Designing a nanobody against an EthD domain-containing protein

The binder, a nanobody, covers a patch of helices and loops on an EthD domain-containing protein from Sphingomonadaceae. This surface mixes small and nonpolar side chains with positively charged arginines. All structures and effects on binding are computed predictions, not measurements.

Target sequence: MFSLFLTFVHPDAARRLSVREHDRVAALVRSVPGLHRAHLFTPDIARDRYFDDGPSPMLTLQLYFPQLQTLEAAAAEGGALASLFGGLFPSLAAAEVEQQAMWTRPFATPASDMPDDITPCSYLVHYPGQPEDLSVWLRYYFANHARIMGTFPGVLEVEVFSCVDWVSQLPARHVAYFQRNRIMFESAAALEGALNSPVREEMKADRALFPPFSGTNIHFPMATDTVFGPRFAPFARGDA

Starting binder: EVQLVESGGGLVQAGGSLRLSCVASGINISSIIMAWYRQPPGNERDWVATIYGDNTDYADSVKGRFTVSRDNAKNTLYLQMNSLEPEDTATYYCWDPLNFIWGQGTLVTVSS

Modelled complex:
Amino acid sequence: MFSLFLTFVHPDAARRLSVREHDRVAALVRSVPGLHRAHLFTPDIARDRYFDDGPSPMLTLQLYFPQLQTLEAAAAEGGALASLFGGLFPSLAAAEVEQQAMWTRPFATPASDMPDDITPCSYLVHYPGQPEDLSVWLRYYFANHARIMGTFPGVLEVEVFSCVDWVSQLPARHVAYFQRNRIMFESAAALEGALNSPVREEMKADRALFPPFSGTNIHFPMATDTVFGPRFAPFARGDA
Amino acid sequence: EVQLVESGGGLVQAGGSLRLSCVASGINISSIIMAWYRQPPGNERDWVATIYGDNTDYADSVKGRFTVSRDNAKNTLYLQMNSLEPEDTATYYCWDPLNFIWGQGTLVTVSS
Repeated sequence: MFSLFLTFVHPDAARRLSVREHDRVAALVRSVPGLHRAHLFTPDIARDRYFDDGPSPMLTLQLYFPQLQTLEAAAAEGGALASLFGGLFPSLAAAEVEQQAMWTRPFATPASDMPDDITPCSYLVHYPGQPEDLSVWLRYYFANHARIMGTFPGVLEVEVFSCVDWVSQLPARHVAYFQRNRIMFESAAALEGALNSPVREEMKADRALFPPFSGTNIHFPMATDTVFGPRFAPFARGDA
Repeated sequence: EVQLVESGGGLVQAGGSLRLSCVASGINISSIIMAWYRQPPGNERDWVATIYGDNTDYADSVKGRFTVSRDNAKNTLYLQMNSLEPEDTATYYCWDPLNFIWGQGTLVTVSS
């Protein structure tokens, strides 16, 4: 599937959506035609002994579309996502907004079922630089690093995202992260526990073997709320 | 004050047609997402159709039989329902996800 990332960075790093604002964003997003599902990511805390990339963004949206053309229609002038930018959400109106569409690549985990009644936490990782050779870099990453990510104790999902060419008329800054990835756990505590496991040391050792690339990678622990498009679920949480 | 008012429900025989209306006030529906949902007796609200701009989408159970449209001059959302089946019996609601507003609903009963 294609993933549209929208990241809302508020100038006040402590600013959070109210419960009402969160539920209204969820209701709007799940109503987007052709949407499979979406994640609403909000700041959470899980310490990483190797990285402190500062506060997580106030909101990141990840919207899954089976078809790129449907994603692009949602991002067009007068498209469904334009309503996020109309000033109806006070916290969003003050934010700087980044946008990027990417190809979603799921990787296997030991988990067979999603636990019920959890507040999942994802570790979102972004590569803002440039590889010397993108195909060589991605081939190494998929064959080695992504496989190790699937061995984190308690990991529920592993997704890696690669670039696609796309069009948008949303009033948001185009960004060109050459790779992103997401690992998800049943809680922020479970994510922090995994980041203190021996697998974290394997990840660090493997990173030292990456093909040449510029920049760093940026890490954000984020609470994850998942909503499904209208075709896949009846009306759900956020009813009031 | 934003308000949505549905009308056009009633009793119809299987194979018949109805057109539902949703009159909006306090908002302009021409530039926002609008949707139809239905609630069968004793069940949850199910998605029926969505419209935004010139784009529409439908639940598989109604695709090809139902058509969502709008009249911007009247600020009114429509649901044209053709080839009605007893399973289409429900209270039909229009929905504004941006303002988090439901209409009061209009009952459609499809008899065999």

Numbering runs sequentially along each chain, without an antibody scheme. Target residues are always marked as such; all others belong to the binder. At the start, the binder's CDR3 loop lies over target R24, A27 and S31, while CDR1 meets target A80. CDR2 covers target P33 and joins the framework around target R231. Each step edits the working design, the best so far.

1. Gain, loss or no change from P97F/N99Y/F100K? Result: A large predicted loss. In CDR3, P97 rests on target S31, N99 grazes target R24, and F100 lies against target R24 and A27. The variant cannot be placed reliably. Removing proline may loosen the loop, and lysine may be repelled by the arginine. The edits are dropped.

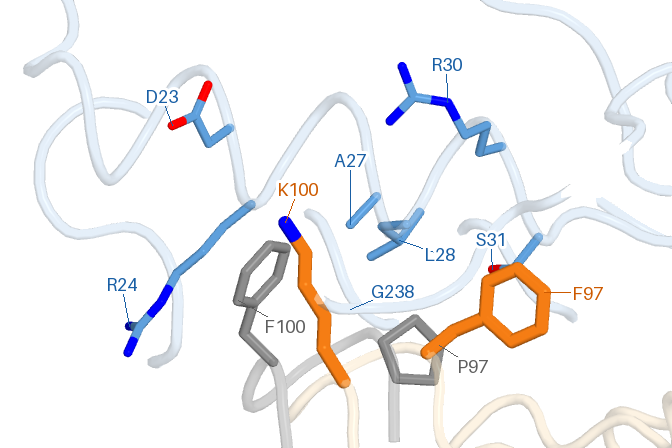
F100K and P97F near target R24, A27 and S31, with old side chains gray, new ones orange and target residues blue. These views use one predicted model apiece and draw its polar contacts as dashes; the discussion ignores those that don't recur across predictions.

2. Does N55Y/Y58W reduce the binder's hold on the target? Result: No, the predicted hold is about the same. In CDR2, neither side chain at position 55 finds a lasting contact. Position 58 keeps its backbone hydrogen bond to target R231, which may explain why either ring is tolerated. The starting binder remains the working design.

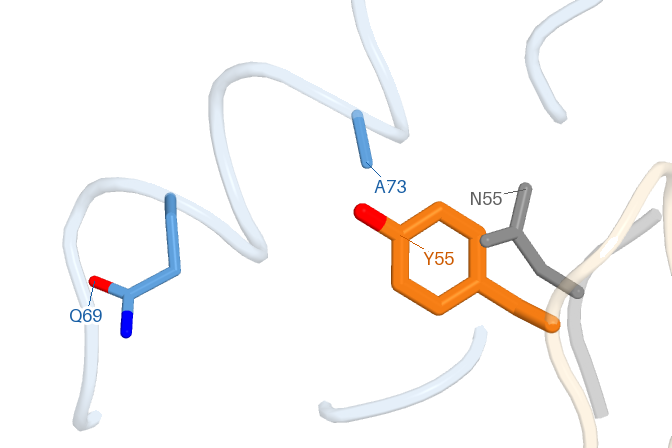
N55Y with target Q69 and A73.

3. Before I33K/W95I goes on the order sheet, does it hurt binding? Result: Yes, predicted binding suffers badly. I33 in CDR1 touches target A80, and W95 in CDR3 meets target F235. No dependable binding position remains, perhaps because one nonpolar contact acquires a charge while the other loses a broad ring. Neither edit is kept.

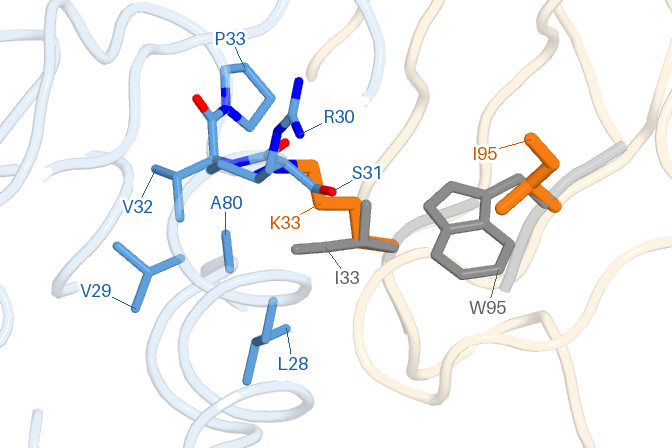
I33K and W95I with target S31, P33 and A80.

4. Gain, loss or no change from T50Y/D57Y? Result: A large computed loss. In CDR2, T50 sits against target P33 and D57 forms a salt bridge with target R231. With two tyrosines the placement becomes uncertain: one may crowd the proline, and the other cannot supply the negative charge. Both are discarded.

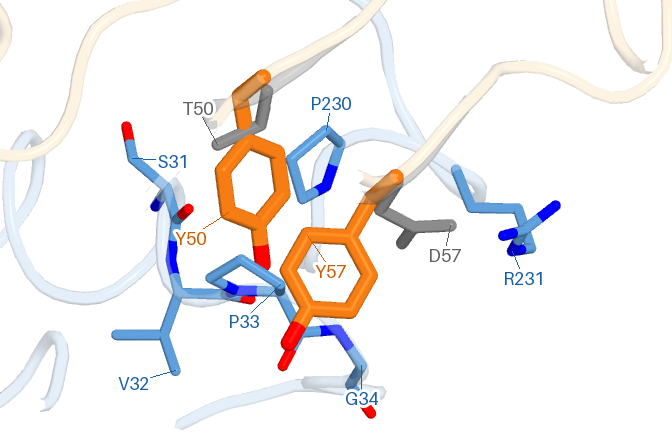
D57Y and T50Y with target P33, P230 and R231.

5. Does I33L/P97T/F100D weaken the hold? Result: Yes, the modelled hold is far weaker. The original residues touch target A80, S31 and the R24/A27 pair, respectively, while the variant has no trustworthy fit. Aspartate could in principle pair with arginine, but it gives up the ring's packing surface, and threonine may relax CDR3. The working design stands.

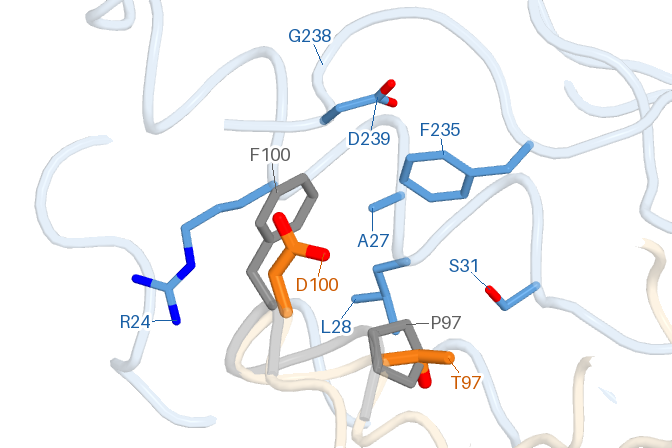
F100D and P97T with target R24, A27 and S31.

6. Would T50D/L98W/F100I hurt binding? Result: Yes, predicted binding falls sharply. L98 in CDR3 makes a backbone hydrogen bond to target R24 and nestles among target S83, L88 and F89. The variant's contacts cannot be assigned. Tryptophan may be too bulky there, though the new charge beside target P33 or the missing ring at 100 could also matter. None is retained.

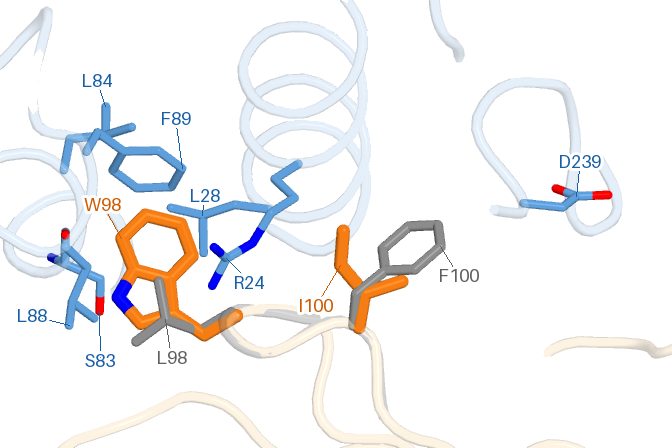
L98W and F100I with target R24, S83, L88 and F89.

7. Gain, loss or no change from I33T/N99D? Result: A large predicted loss. Threonine makes the side chain facing target A80 smaller and more polar, while aspartate adds a charge where N99 brushes target R24. Any attraction to that arginine seems insufficient, since no convincing complex emerges. The edits are set aside.

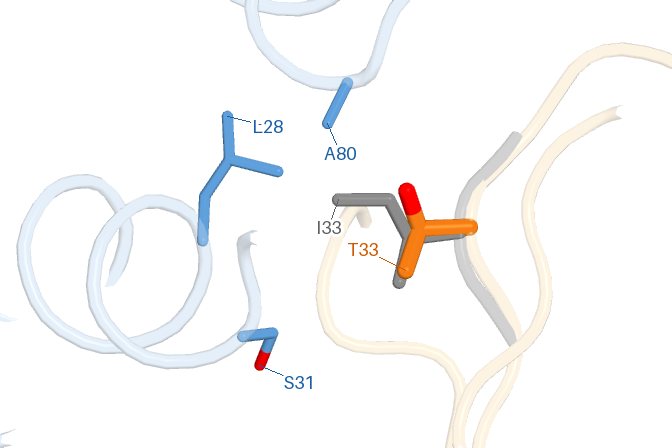
I33T with target L28, S31 and A80.

8. Does T50I/Y58S loosen the hold? Result: Yes, the computed hold is greatly reduced. T50 meets target P33, and Y58 has a backbone hydrogen bond to target R231; afterwards the binder's position is unclear. Such a bond need not depend on the side chain, so crowding at 50 or lost aromatic support for CDR2 may be responsible. Neither edit stays.

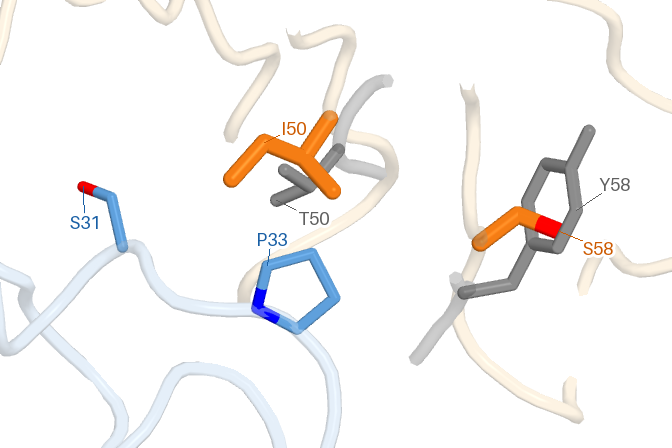
T50I and Y58S with target S31 and P33.

9. Before D57M/F100M is ordered, does it hurt binding? Result: Yes, binding is expected to suffer greatly. Flexible, neutral methionines replace both the charge paired with target R231 and the flat ring against target R24 and A27. They probably imitate neither well, and the variant finds no reliable seat. The working design is unchanged.

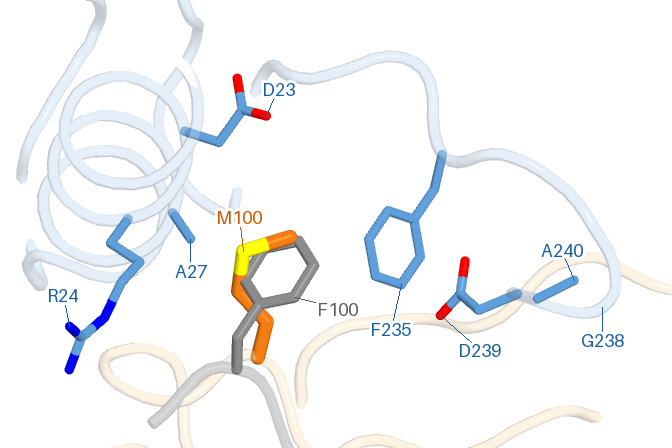
F100M with target D23, R24 and A27.

10. Gain, loss or no change from I33V/D57Q/N99T? Result: A large modelled loss. Valine shortens the side chain touching target A80, threonine alters a glancing contact with target R24, and glutamine cannot form the salt bridge to target R231. The missing charge is a plausible, though not isolated, cause of the uncertain fit. All are dropped.

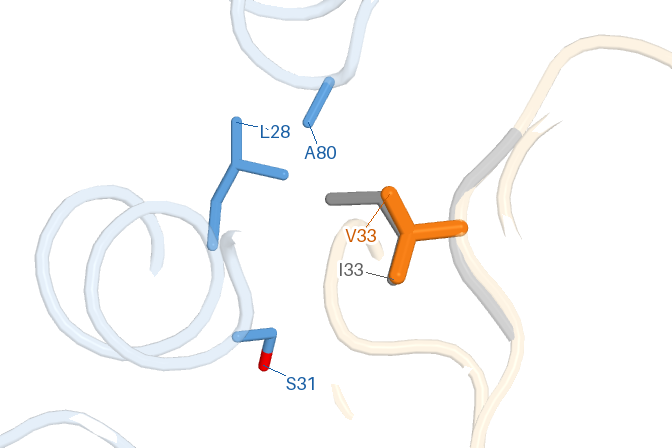
I33V with target L28, S31 and A80.

11. Does I33A/Y52K/G53K reduce the hold? Result: Yes, the predicted hold is much weaker. Y52 in CDR2 covers target P33, G79 and A80, I33 also meets that alanine, and G53 has no lasting partner. The variant cannot be positioned with confidence. Less packing surface and two added charges probably suit this uncharged patch poorly. Nothing carries forward.

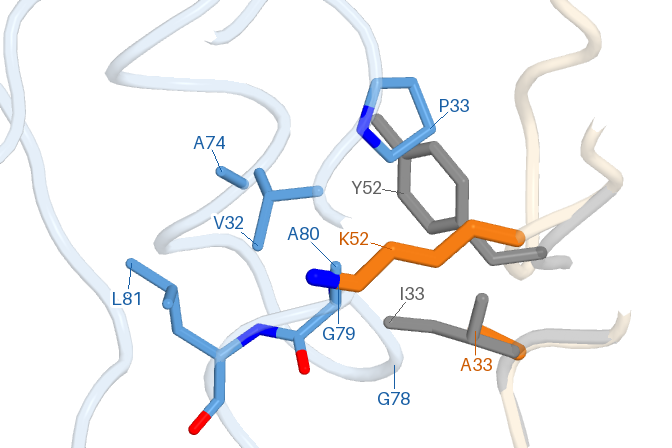
Y52K and I33A with target P33, G79 and A80.

12. Would Y58W/L98V/F100Y hurt binding? Result: No, it helps predicted binding. W58 and V98 preserve the backbone hydrogen bonds to target R231 and R24. Valine still touches target S83 and L88 but no longer reaches target F89. Y100 keeps a ring against target R24 and A27, adding a hydroxyl that may suit this polar spot. The contacts do not clearly explain the gain, and no edit is isolated. All three enter the working design.

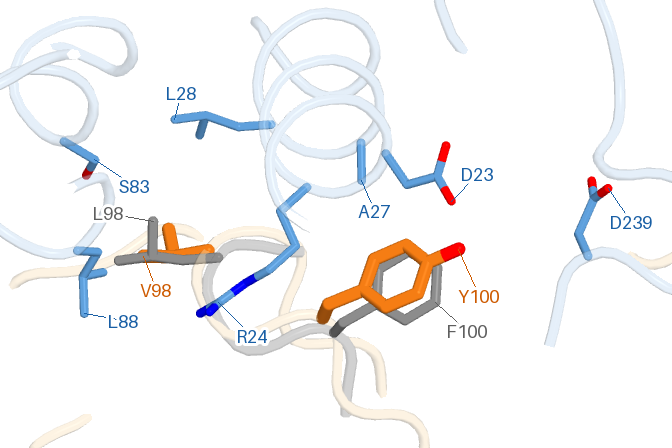
L98V and F100Y with target R24, A27, S83 and L88.

13. Gain, loss or no change from Y52F/N55Y? Result: A predicted gain. In the working design, Y52 now rests only on target P33. F52 also reaches target G79 and A80, and Y55 leans on target P33 where asparagine had no steady contact. The two rings may cover this patch more fully together. Y55 made no such contact in step 2, so its role seems to depend on its surroundings. Both edits are kept.

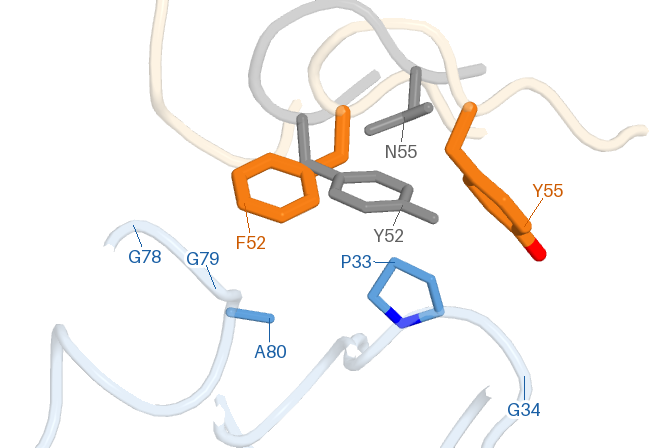
Y52F and N55Y with target P33, G79 and A80.

14. Does D57Q/Y100N weaken the hold? Result: Yes, the computed hold drops steeply. D57 pairs with target R231, and Y100 now spans target D23, R24 and A27. With neutral amides at both positions, no dependable arrangement appears, suggesting that hydrogen-bonding groups alone cannot replace the charge and the ring. The step 13 design stays.

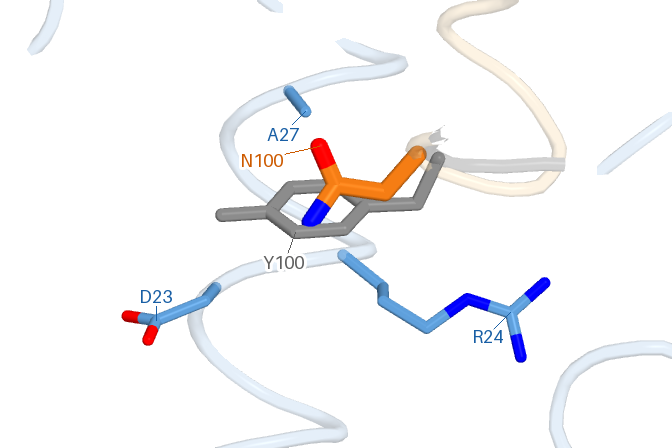
Y100N with target D23, R24 and A27.

15. Before I33N/W95Y is ordered, does it hurt binding? Result: Yes, modelled binding suffers severely. I33 now lies against target S31, while W95 only skims target A27 and S31. These modest contacts hardly explain why the variant has no clear fit; the two nonpolar residues may also brace the binder's own loops. Both edits are discarded.

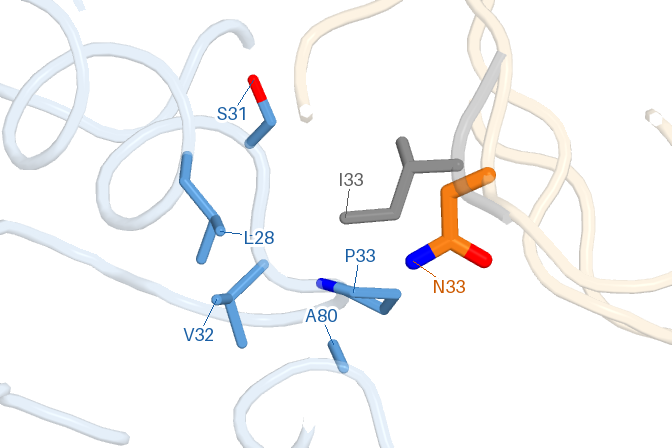
I33N with target S31, P33 and A80.

16. Gain, loss or no change from I33L/Y55W/V98Q? Result: A large predicted loss. Beforehand, I33 touches target S31, Y55 touches target P33, and V98 has its backbone hydrogen bond to target R24. The new contacts are uncertain. Altered branching, a larger ring or a polar group near target L88 could each disturb the fit. None is adopted.

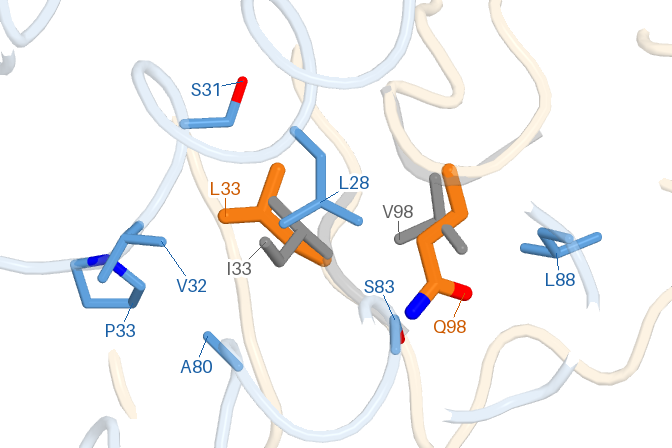
V98Q and I33L with target L28, S31, S83 and L88.

17. Does F52Y/W58Y/Y100F reduce the hold? Result: Yes, the predicted hold is far weaker. Y58 retains the backbone hydrogen bond to target R231, and F100 still covers target D23, R24 and A27. Y52 keeps its packing and even adds hydrogen bonds to the backbone of target G78, G79 and A80. The contacts therefore do not explain the loss, and extra hydrogen bonds are no guarantee of improvement. The reversions are dropped.

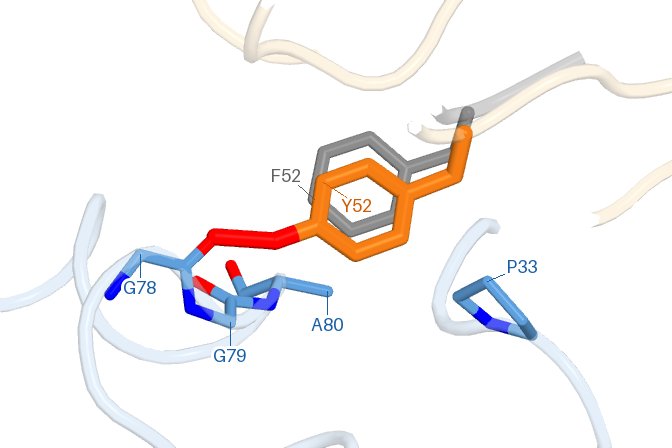
F52Y with target P33, G78, G79 and A80.

The best design overall comes from step 13 and carries Y52F/N55Y/Y58W/L98V/F100Y. Its predicted binding is far better than the starting binder's, and its interface is modelled with confidence.

Final binder: EVQLVESGGGLVQAGGSLRLSCVASGINISSIIMAWYRQPPGNERDWVATIFGDYTDWADSVKGRFTVSRDNAKNTLYLQMNSLEPEDTATYYCWDPVNYIWGQGTLVTVSS

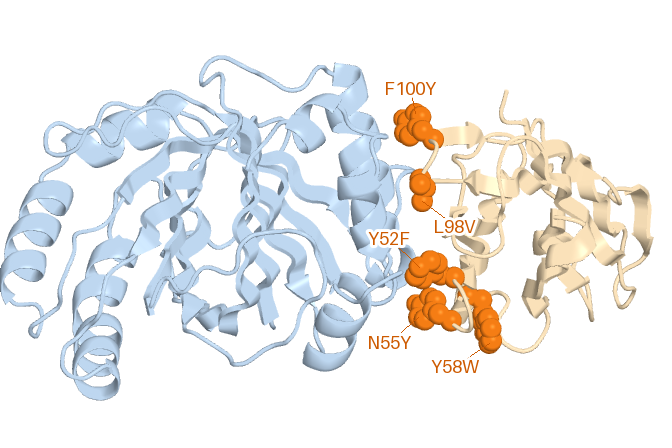
The final complex, with the target pale blue, the binder pale orange and side chains that differ from the start as orange spheres.

What does this target want from a binder? The predictions favor aromatic rings over its small residues: F52 across target P33, G79 and A80, Y55 beside that proline, and Y100 along the helix bearing target D23, R24 and A27. Around target R231, they favor negative charges at D57 and framework D60, with W58 providing a backbone hydrogen bond. Framework W47 rests on target P230 and R231, and E44 on target R237, although no framework position is tested.

The predictions also favor a compact, nonpolar V98 and keeping I33, T50, W95 and P97. They argue against neutralizing position 57, removing the rings at 52, 58 or 100, and putting a very bulky or polar side chain at 98. Because every step combines edits, these preferences are best supported as a set.